Side-chain replacements in a minibinder against bacterial D-aminoacyl-tRNA deacylase

The target is bacterial D-aminoacyl-tRNA deacylase.

Target sequence: MRALIQRVSRASVSVDDSIVAQIDRGLLILVGFTEGDTEEKIRWIVNKIAKLRIFPDQDDKMNLSVVDVDGELLAVSQFTLYGDLNDGNRPSFTKAMAPALAEPMFKKFLDLLAIVTSKKIESGVFGAHMEVNLVNDGPVTIMLER

Starting binder sequence: GKTYTLEQKVDRPPREGSRQAFNFKVEDGSTIFVIVQMVDGEPVAYIVNEDELDKYKAEAEYDKEKNKFRATLTKKS

All structures and effects on binding described here are computed predictions, not measurements.

Round 1. Binder Asn23, a strand residue that hydrogen bonds to the backbone of target Ile115, is changed to Asp. This replacement is predicted to weaken the interaction greatly, and the parent sequence is kept. The variant cannot be placed reliably on the target. A likely reason is that the Asn amide can donate a hydrogen bond to a backbone carbonyl, whereas the Asp carboxylate cannot and is costly to withdraw from water.

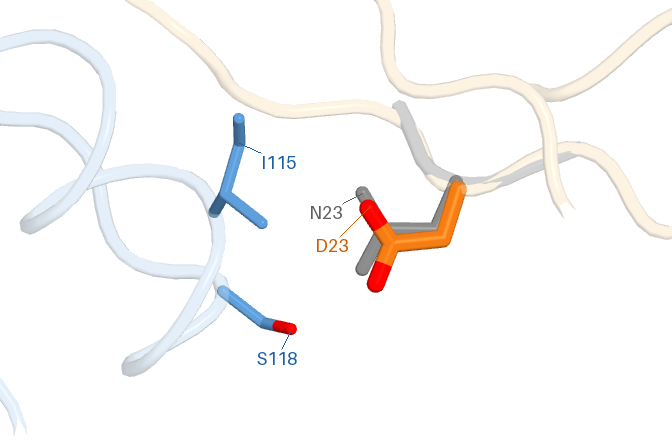
Asn23 to Asp, laid onto the parent's pose near target Ile115 and Ser118, with the old side chain gray, the new one orange and target residues blue. Only one of the repeated predictions is pictured each time, with dashes for its possible hydrogen bonds; the discussion ignores those that don't recur across predictions.

Round 2. The replacement is Arg12 to Tyr, in a binder loop. The arginine forms salt bridges with target Asp24 and Glu72, while lying near the like charge of target Lys120. The predicted outlook for binding is negative, and the parent stays. Tyr12 only grazes Lys120, and binder Ile35 loses its contact with target Ile115. The two salt bridges are apparently worth more than relief from the neighboring positive charge.

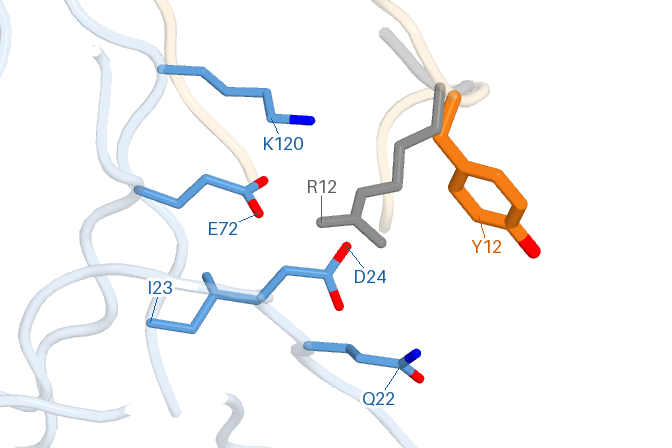
Arg12 to Tyr, with target Gln22, Ile23, Asp24, Glu72 and Lys120.

Round 3. Binder Phe33, which rests against Ile115 on a target helix, becomes Ile. According to the model, this lowers affinity sharply, so it is not adopted. Ile33 still touches Ile115, and the contacts alone do not explain the loss. Possibly a broad aromatic ring covers this surface in a way that a shorter, branched side chain cannot.

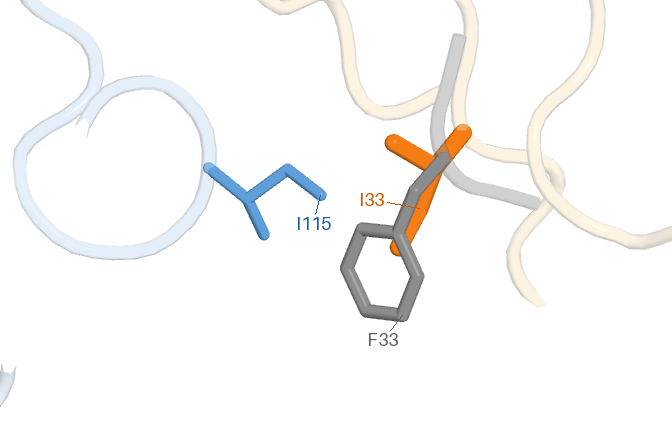
Phe33 to Ile, with target Ile115.

Round 4. The replacement is Tyr46 to Arg. On its binder strand, the tyrosine hydrogen bonds to target Lys107 and Asp111 and also lies against Asp111. In predicted binding the variant is superior to the parent, and it becomes the new parent sequence. Arg46 forms a salt bridge with Asp111. Binder Arg19 also gains a hydrogen bond to the backbone of target Lys107 and is no longer close to that residue's charge. The gain plausibly comes from giving the acidic Asp111 a charged partner in place of a neutral one, perhaps helped by the adjustment at Arg19.

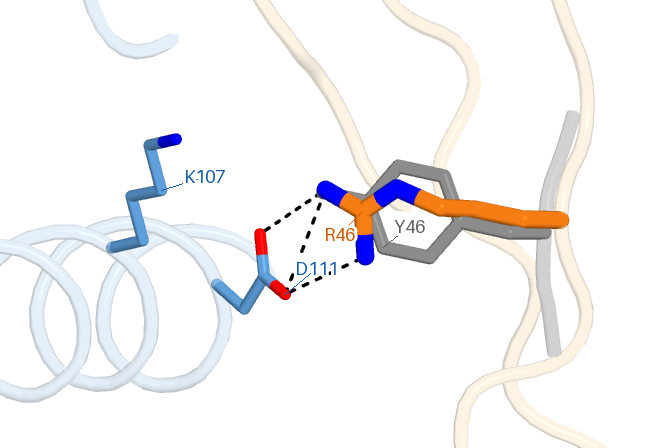
Tyr46 to Arg, with target Lys107 and Asp111.

Round 5. Binder Ile35, a strand residue in contact with target Asp111 and Ile115, is changed to Tyr. Judged against the parent, the variant's predicted hold on the target is far looser, and it is discarded. No dependable bound arrangement emerges. The space against the target helix probably suits the shape of isoleucine and cannot take a long ring with a polar tip.

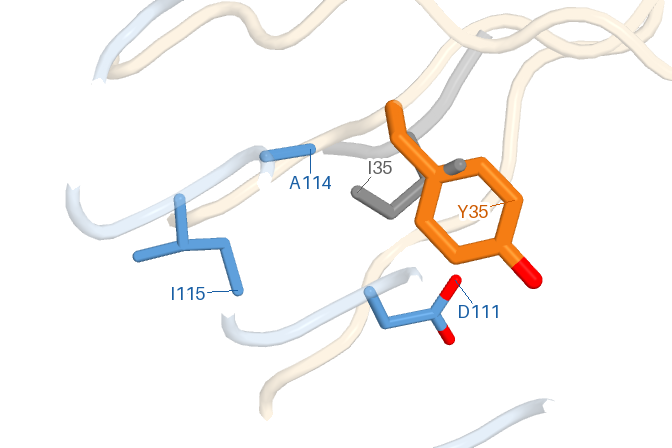
Ile35 to Tyr, laid onto the parent's pose near target Asp111, Ala114 and Ile115.

Round 6. The replacement is Ala21 to Trp, on a binder strand where the alanine methyl group meets target Ala114 and Ile115. In this variant, modelled recognition of the target is much poorer, and the parent is retained. The prediction settles on no convincing complex. Binder and target come close together here, so the large indole ring would probably force them apart.

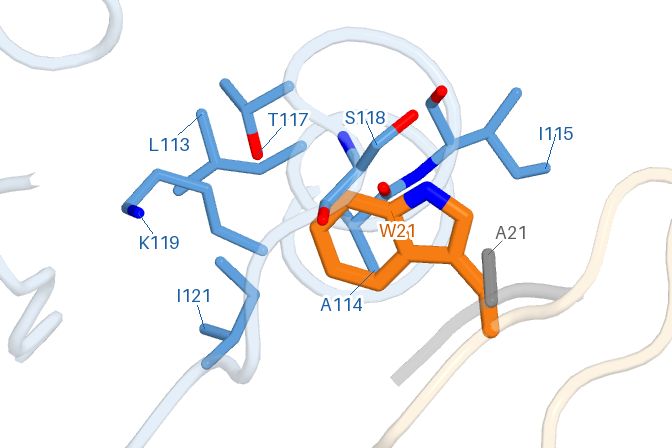
Binder Ala21 to Trp, laid onto the parent's pose near target Ala114, Ile115, Ser118, Lys119 and Ile121.

Round 7. Binder Asn23 is changed to His. In the current parent, which carries Arg46, the asparagine makes only glancing contact with target Ile115 and Ser118. The replacement is predicted to strengthen the interaction and is carried forward. His23 hydrogen bonds to the backbone of Ile115 and also packs against that residue. Like Asn and unlike Asp, histidine can donate a hydrogen bond, and its ring seems to add useful contact surface.

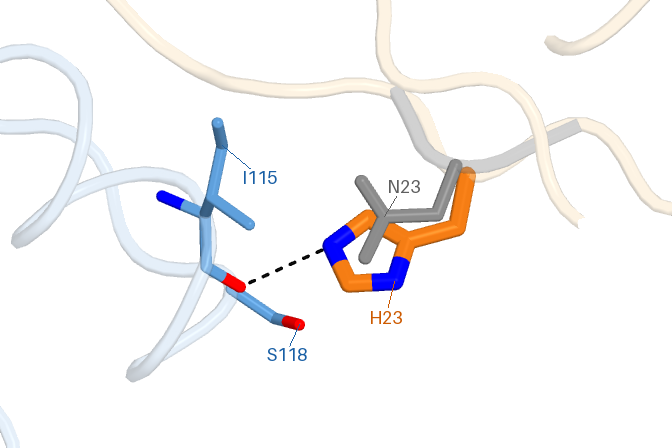
Asn23 to His, with target Ile115 and Ser118.

Round 8. The replacement is Ser18 to Asp, at a binder strand position that now hydrogen bonds to target Glu122. The computed outlook for binding is about neutral, and the parent keeps its serine. Asp18 lies against target Lys120 and Glu122, without the hydrogen bond and with its charge near that of the glutamate. The added contact may offset these costs, or the position may simply contribute little.

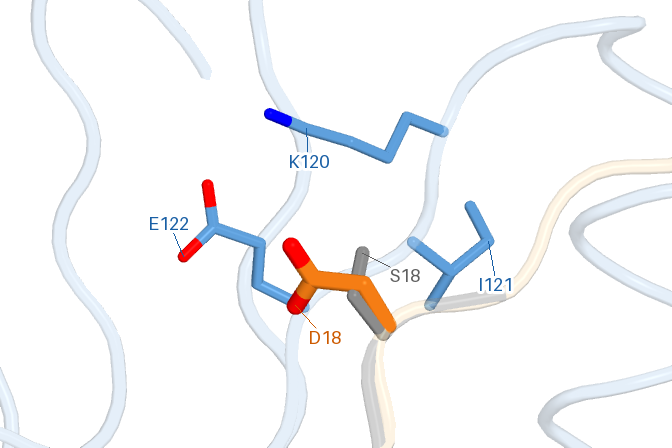
Ser18 to Asp, with target Lys120, Ile121 and Glu122.

Round 9. Binder Ile35, still touching target Asp111 and Ile115, becomes Leu. By the model's estimate this lowers affinity, and the isoleucine stays. Leu35 keeps the contact with Asp111 but loses the one with Ile115. The two side chains have the same volume and branch at different carbons, so this result and the tyrosine result together suggest that the site selects for shape as well as nonpolar character.

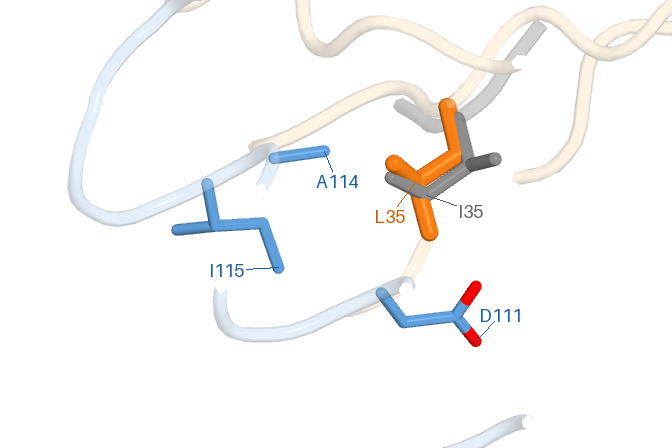
Ile35 to Leu, with target Asp111, Ala114 and Ile115.

Round 10. The replacement is Ala21 to Pro, where the binder's alanine sits against target Ala114 and Ile115. The variant is expected to bind better than the parent and takes its place. Pro21 keeps Ala114 and exchanges Ile115 for Ser118 and Lys119, in the target loop just beyond the helix. Binder Arg19 meanwhile gives up its hydrogen bond to the backbone of target Lys107. The compact proline ring probably fills a shallow space too tight for tryptophan, and it may also steady the binder's backbone.

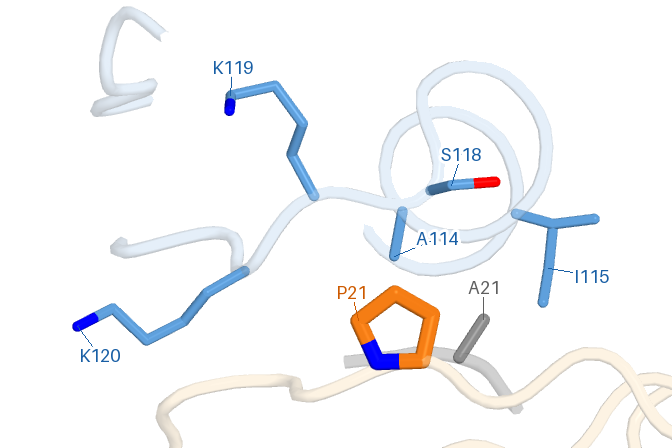
Binder Ala21 to Pro, with target Ala114, Ile115, Ser118, Lys119 and Lys120.

Round 11. Binder Lys68, a strand residue with no lasting target contact, is changed to Ala. The predicted hold on the target is neither appreciably firmer nor looser, and the parent is unchanged. Ala68 also makes no persistent contact, which presumably explains why the lost charge matters so little.

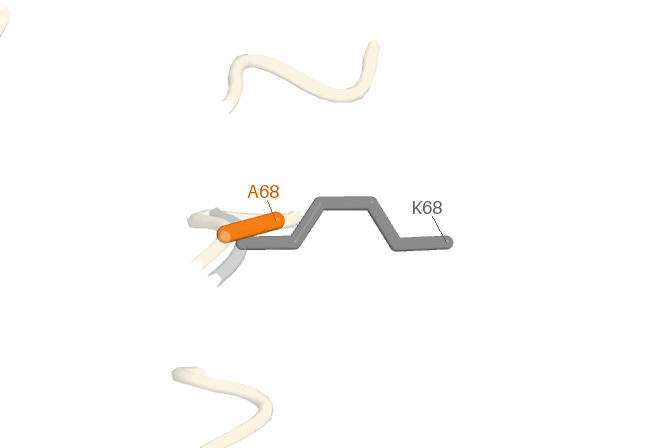
Lys68 to Ala, with no target residue near enough to be drawn.

Round 12. The replacement is Lys64 to Ala, in a binder loop where the lysine does not consistently reach the target. Computed recognition is about equal to that of the parent, which is kept. Ala64 likewise stays clear of the target, so there appears to be no interaction here to lose or gain.

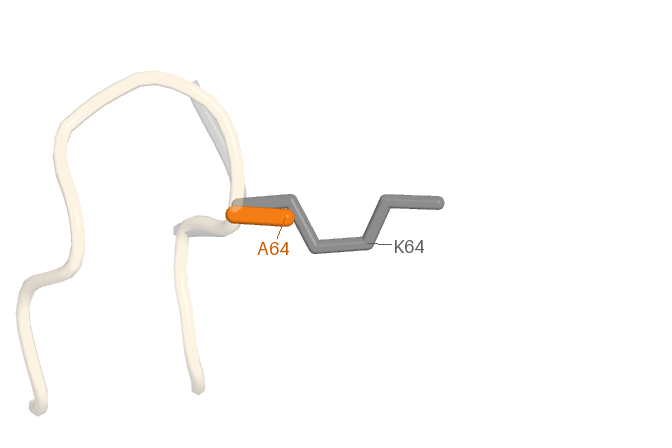
Lys64 to Ala, with no target residue within drawing distance.

Round 13. Binder Arg19 is changed to Glu. The arginine packs against target Leu110 and forms a salt bridge with Asp111, while its backbone hydrogen bonds to the backbone of Ile121 on a target strand. The replacement is predicted to weaken the interaction severely and is rejected. The model finds no credible way to seat the variant. Glutamate could in principle keep the backbone bond, so the likelier causes are a negative charge facing Asp111 and a shorter side chain to lay against Leu110.

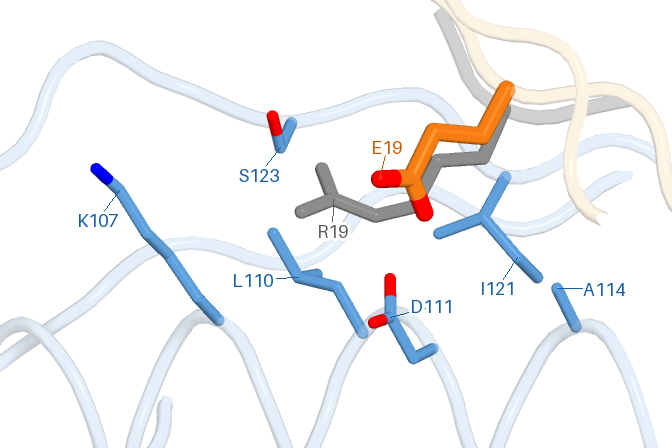
Arg19 to Glu, laid onto the parent's pose near target Lys107, Leu110, Asp111 and Ile121.

Round 14. The replacement is Lys76 to Leu, near the binder's C terminus, where the lysine has no regular partner on the target. The predicted outlook is essentially neutral, and the parent stands. Leu76 finds no partner either, and a nonpolar side chain presumably offers little without a target surface to cover.

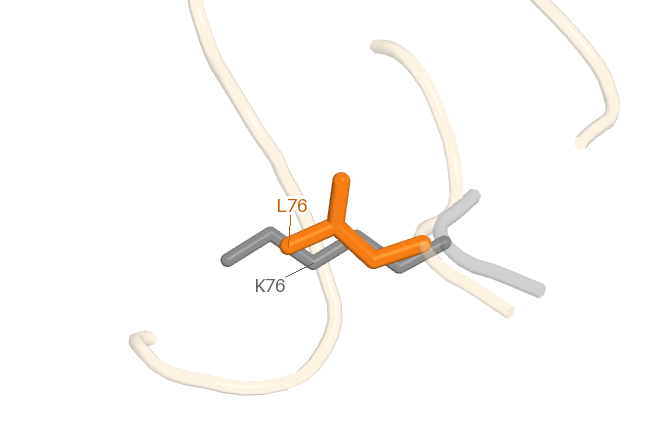
Lys76 to Leu, with no target residue close enough to appear.

Round 15. Binder Phe33, which packs against target Ile115, becomes Tyr. In the model this leaves affinity about where it was, and phenylalanine is retained. Tyr33 makes the same contact. Set beside the isoleucine variant, this suggests that the aromatic ring is what matters and that an added hydroxyl is tolerated.

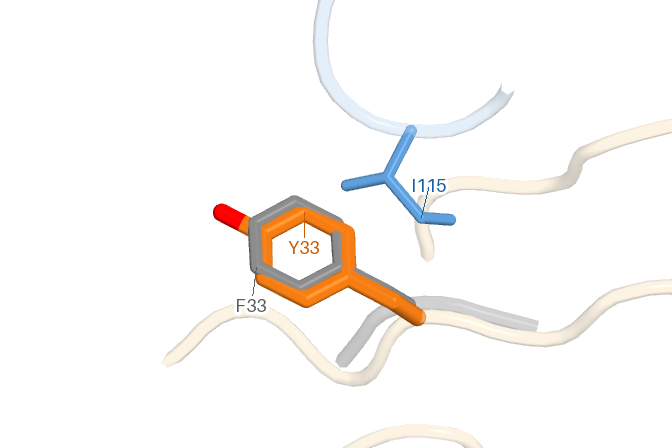
Phe33 to Tyr, with target Ile115.

Round 16. The replacement is Pro21 to Ile, with the binder's proline resting on target Ala114, Ser118 and Lys119. In predicted binding the variant is far inferior to the parent, so proline stays. Ile21 touches all three residues and Ile115 as well. However, binder His23 loses its hydrogen bond to the Ile115 backbone, and binder Arg15 no longer packs against the target's Ala21. As with tryptophan, extra bulk seems to disturb the fit, so touching more residues need not make a better interface.

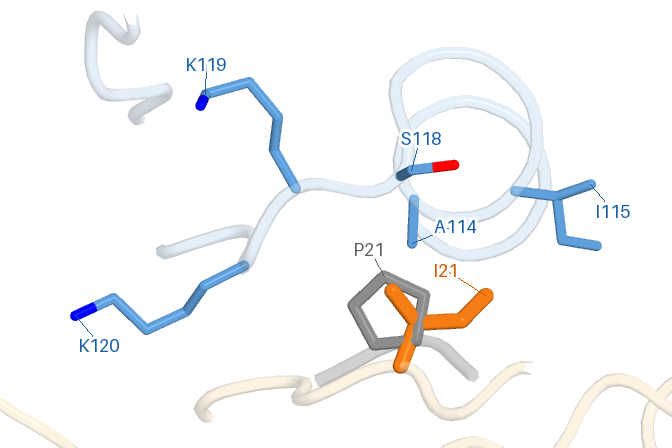
Pro21 to Ile, with target Ala114, Ile115, Ser118, Lys119 and Lys120.

Round 17. Binder Arg15 is changed to Met. From its loop, the arginine hydrogen bonds to target Gln22 and to the backbone of target Ile19, and it lies against target Ala21. The variant's modelled hold is about as firm as that of the parent, which is kept. Met15 replaces these interactions with packing against target Val20. The hydrogen bonds may be worth little in competition with water, or the new nonpolar contact may make up for them.

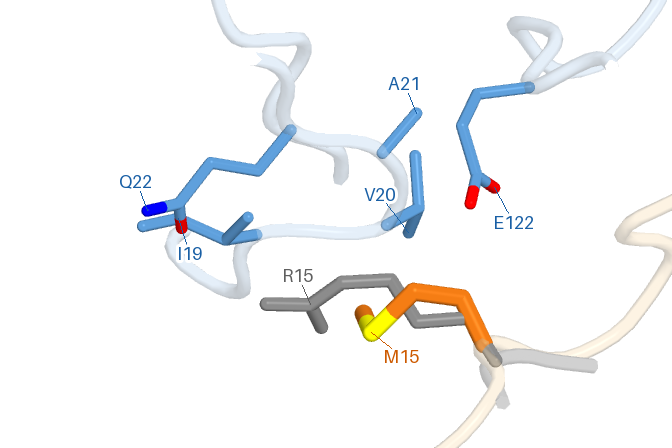
Arg15 to Met, with target Ile19, Val20, Ala21, Gln22 and Glu122.

The best design overall is the parent established in round 10, which carries Tyr46 to Arg, Asn23 to His and Ala21 to Pro. It is predicted to bind far better than the starting design, and its interface is modelled with confidence.

Final binder sequence: GKTYTLEQKVDRPPREGSRQPFHFKVEDGSTIFVIVQMVDGEPVARIVNEDELDKYKAEAEYDKEKNKFRATLTKKS

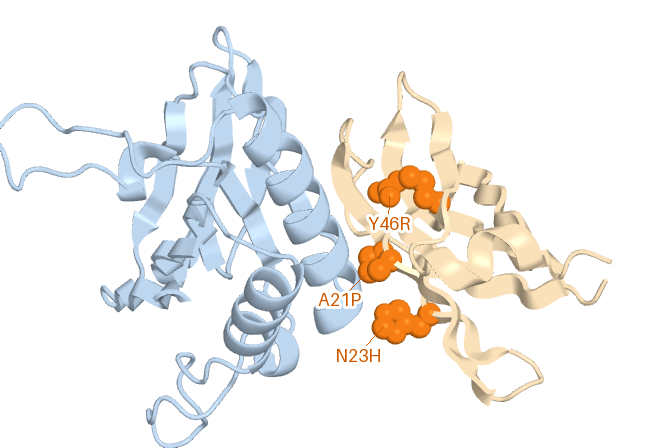
The whole final complex, with the target pale blue, the binder pale orange and the side chains that differ from the start as orange spheres.

The predictions favor a binder that covers target Ile115 with closely fitted side chains. That means an aromatic ring, Phe or Tyr, at binder position 33 and Ile at position 35, with the untested Val48 alongside. Binder position 21 calls for a compact residue against target Ala114 and the following loop, with Pro preferred to Ala. Position 23 calls for a hydrogen bond donor, best supplied by His, which in the final model bonds to both the Ile115 backbone and Ser118 of the target.

Around this patch, the predictions favor positive charge opposite the target's acidic residues: binder Arg19 and Arg46 at Asp111, and binder Arg12 at Asp24 and Glu72. Arg19 also packs against target Leu110 and pairs its backbone with target Ile121. Binder positions 15 and 18 tolerate the replacements tried, as do the noncontacting positions 64, 68 and 76, but none yields a clear predicted gain. The changes to avoid in the binder are acidic residues at 19 or 23, bulky ones at 21, Leu or Tyr at 35, and loss of the ring at 33 or the positive charge at 12.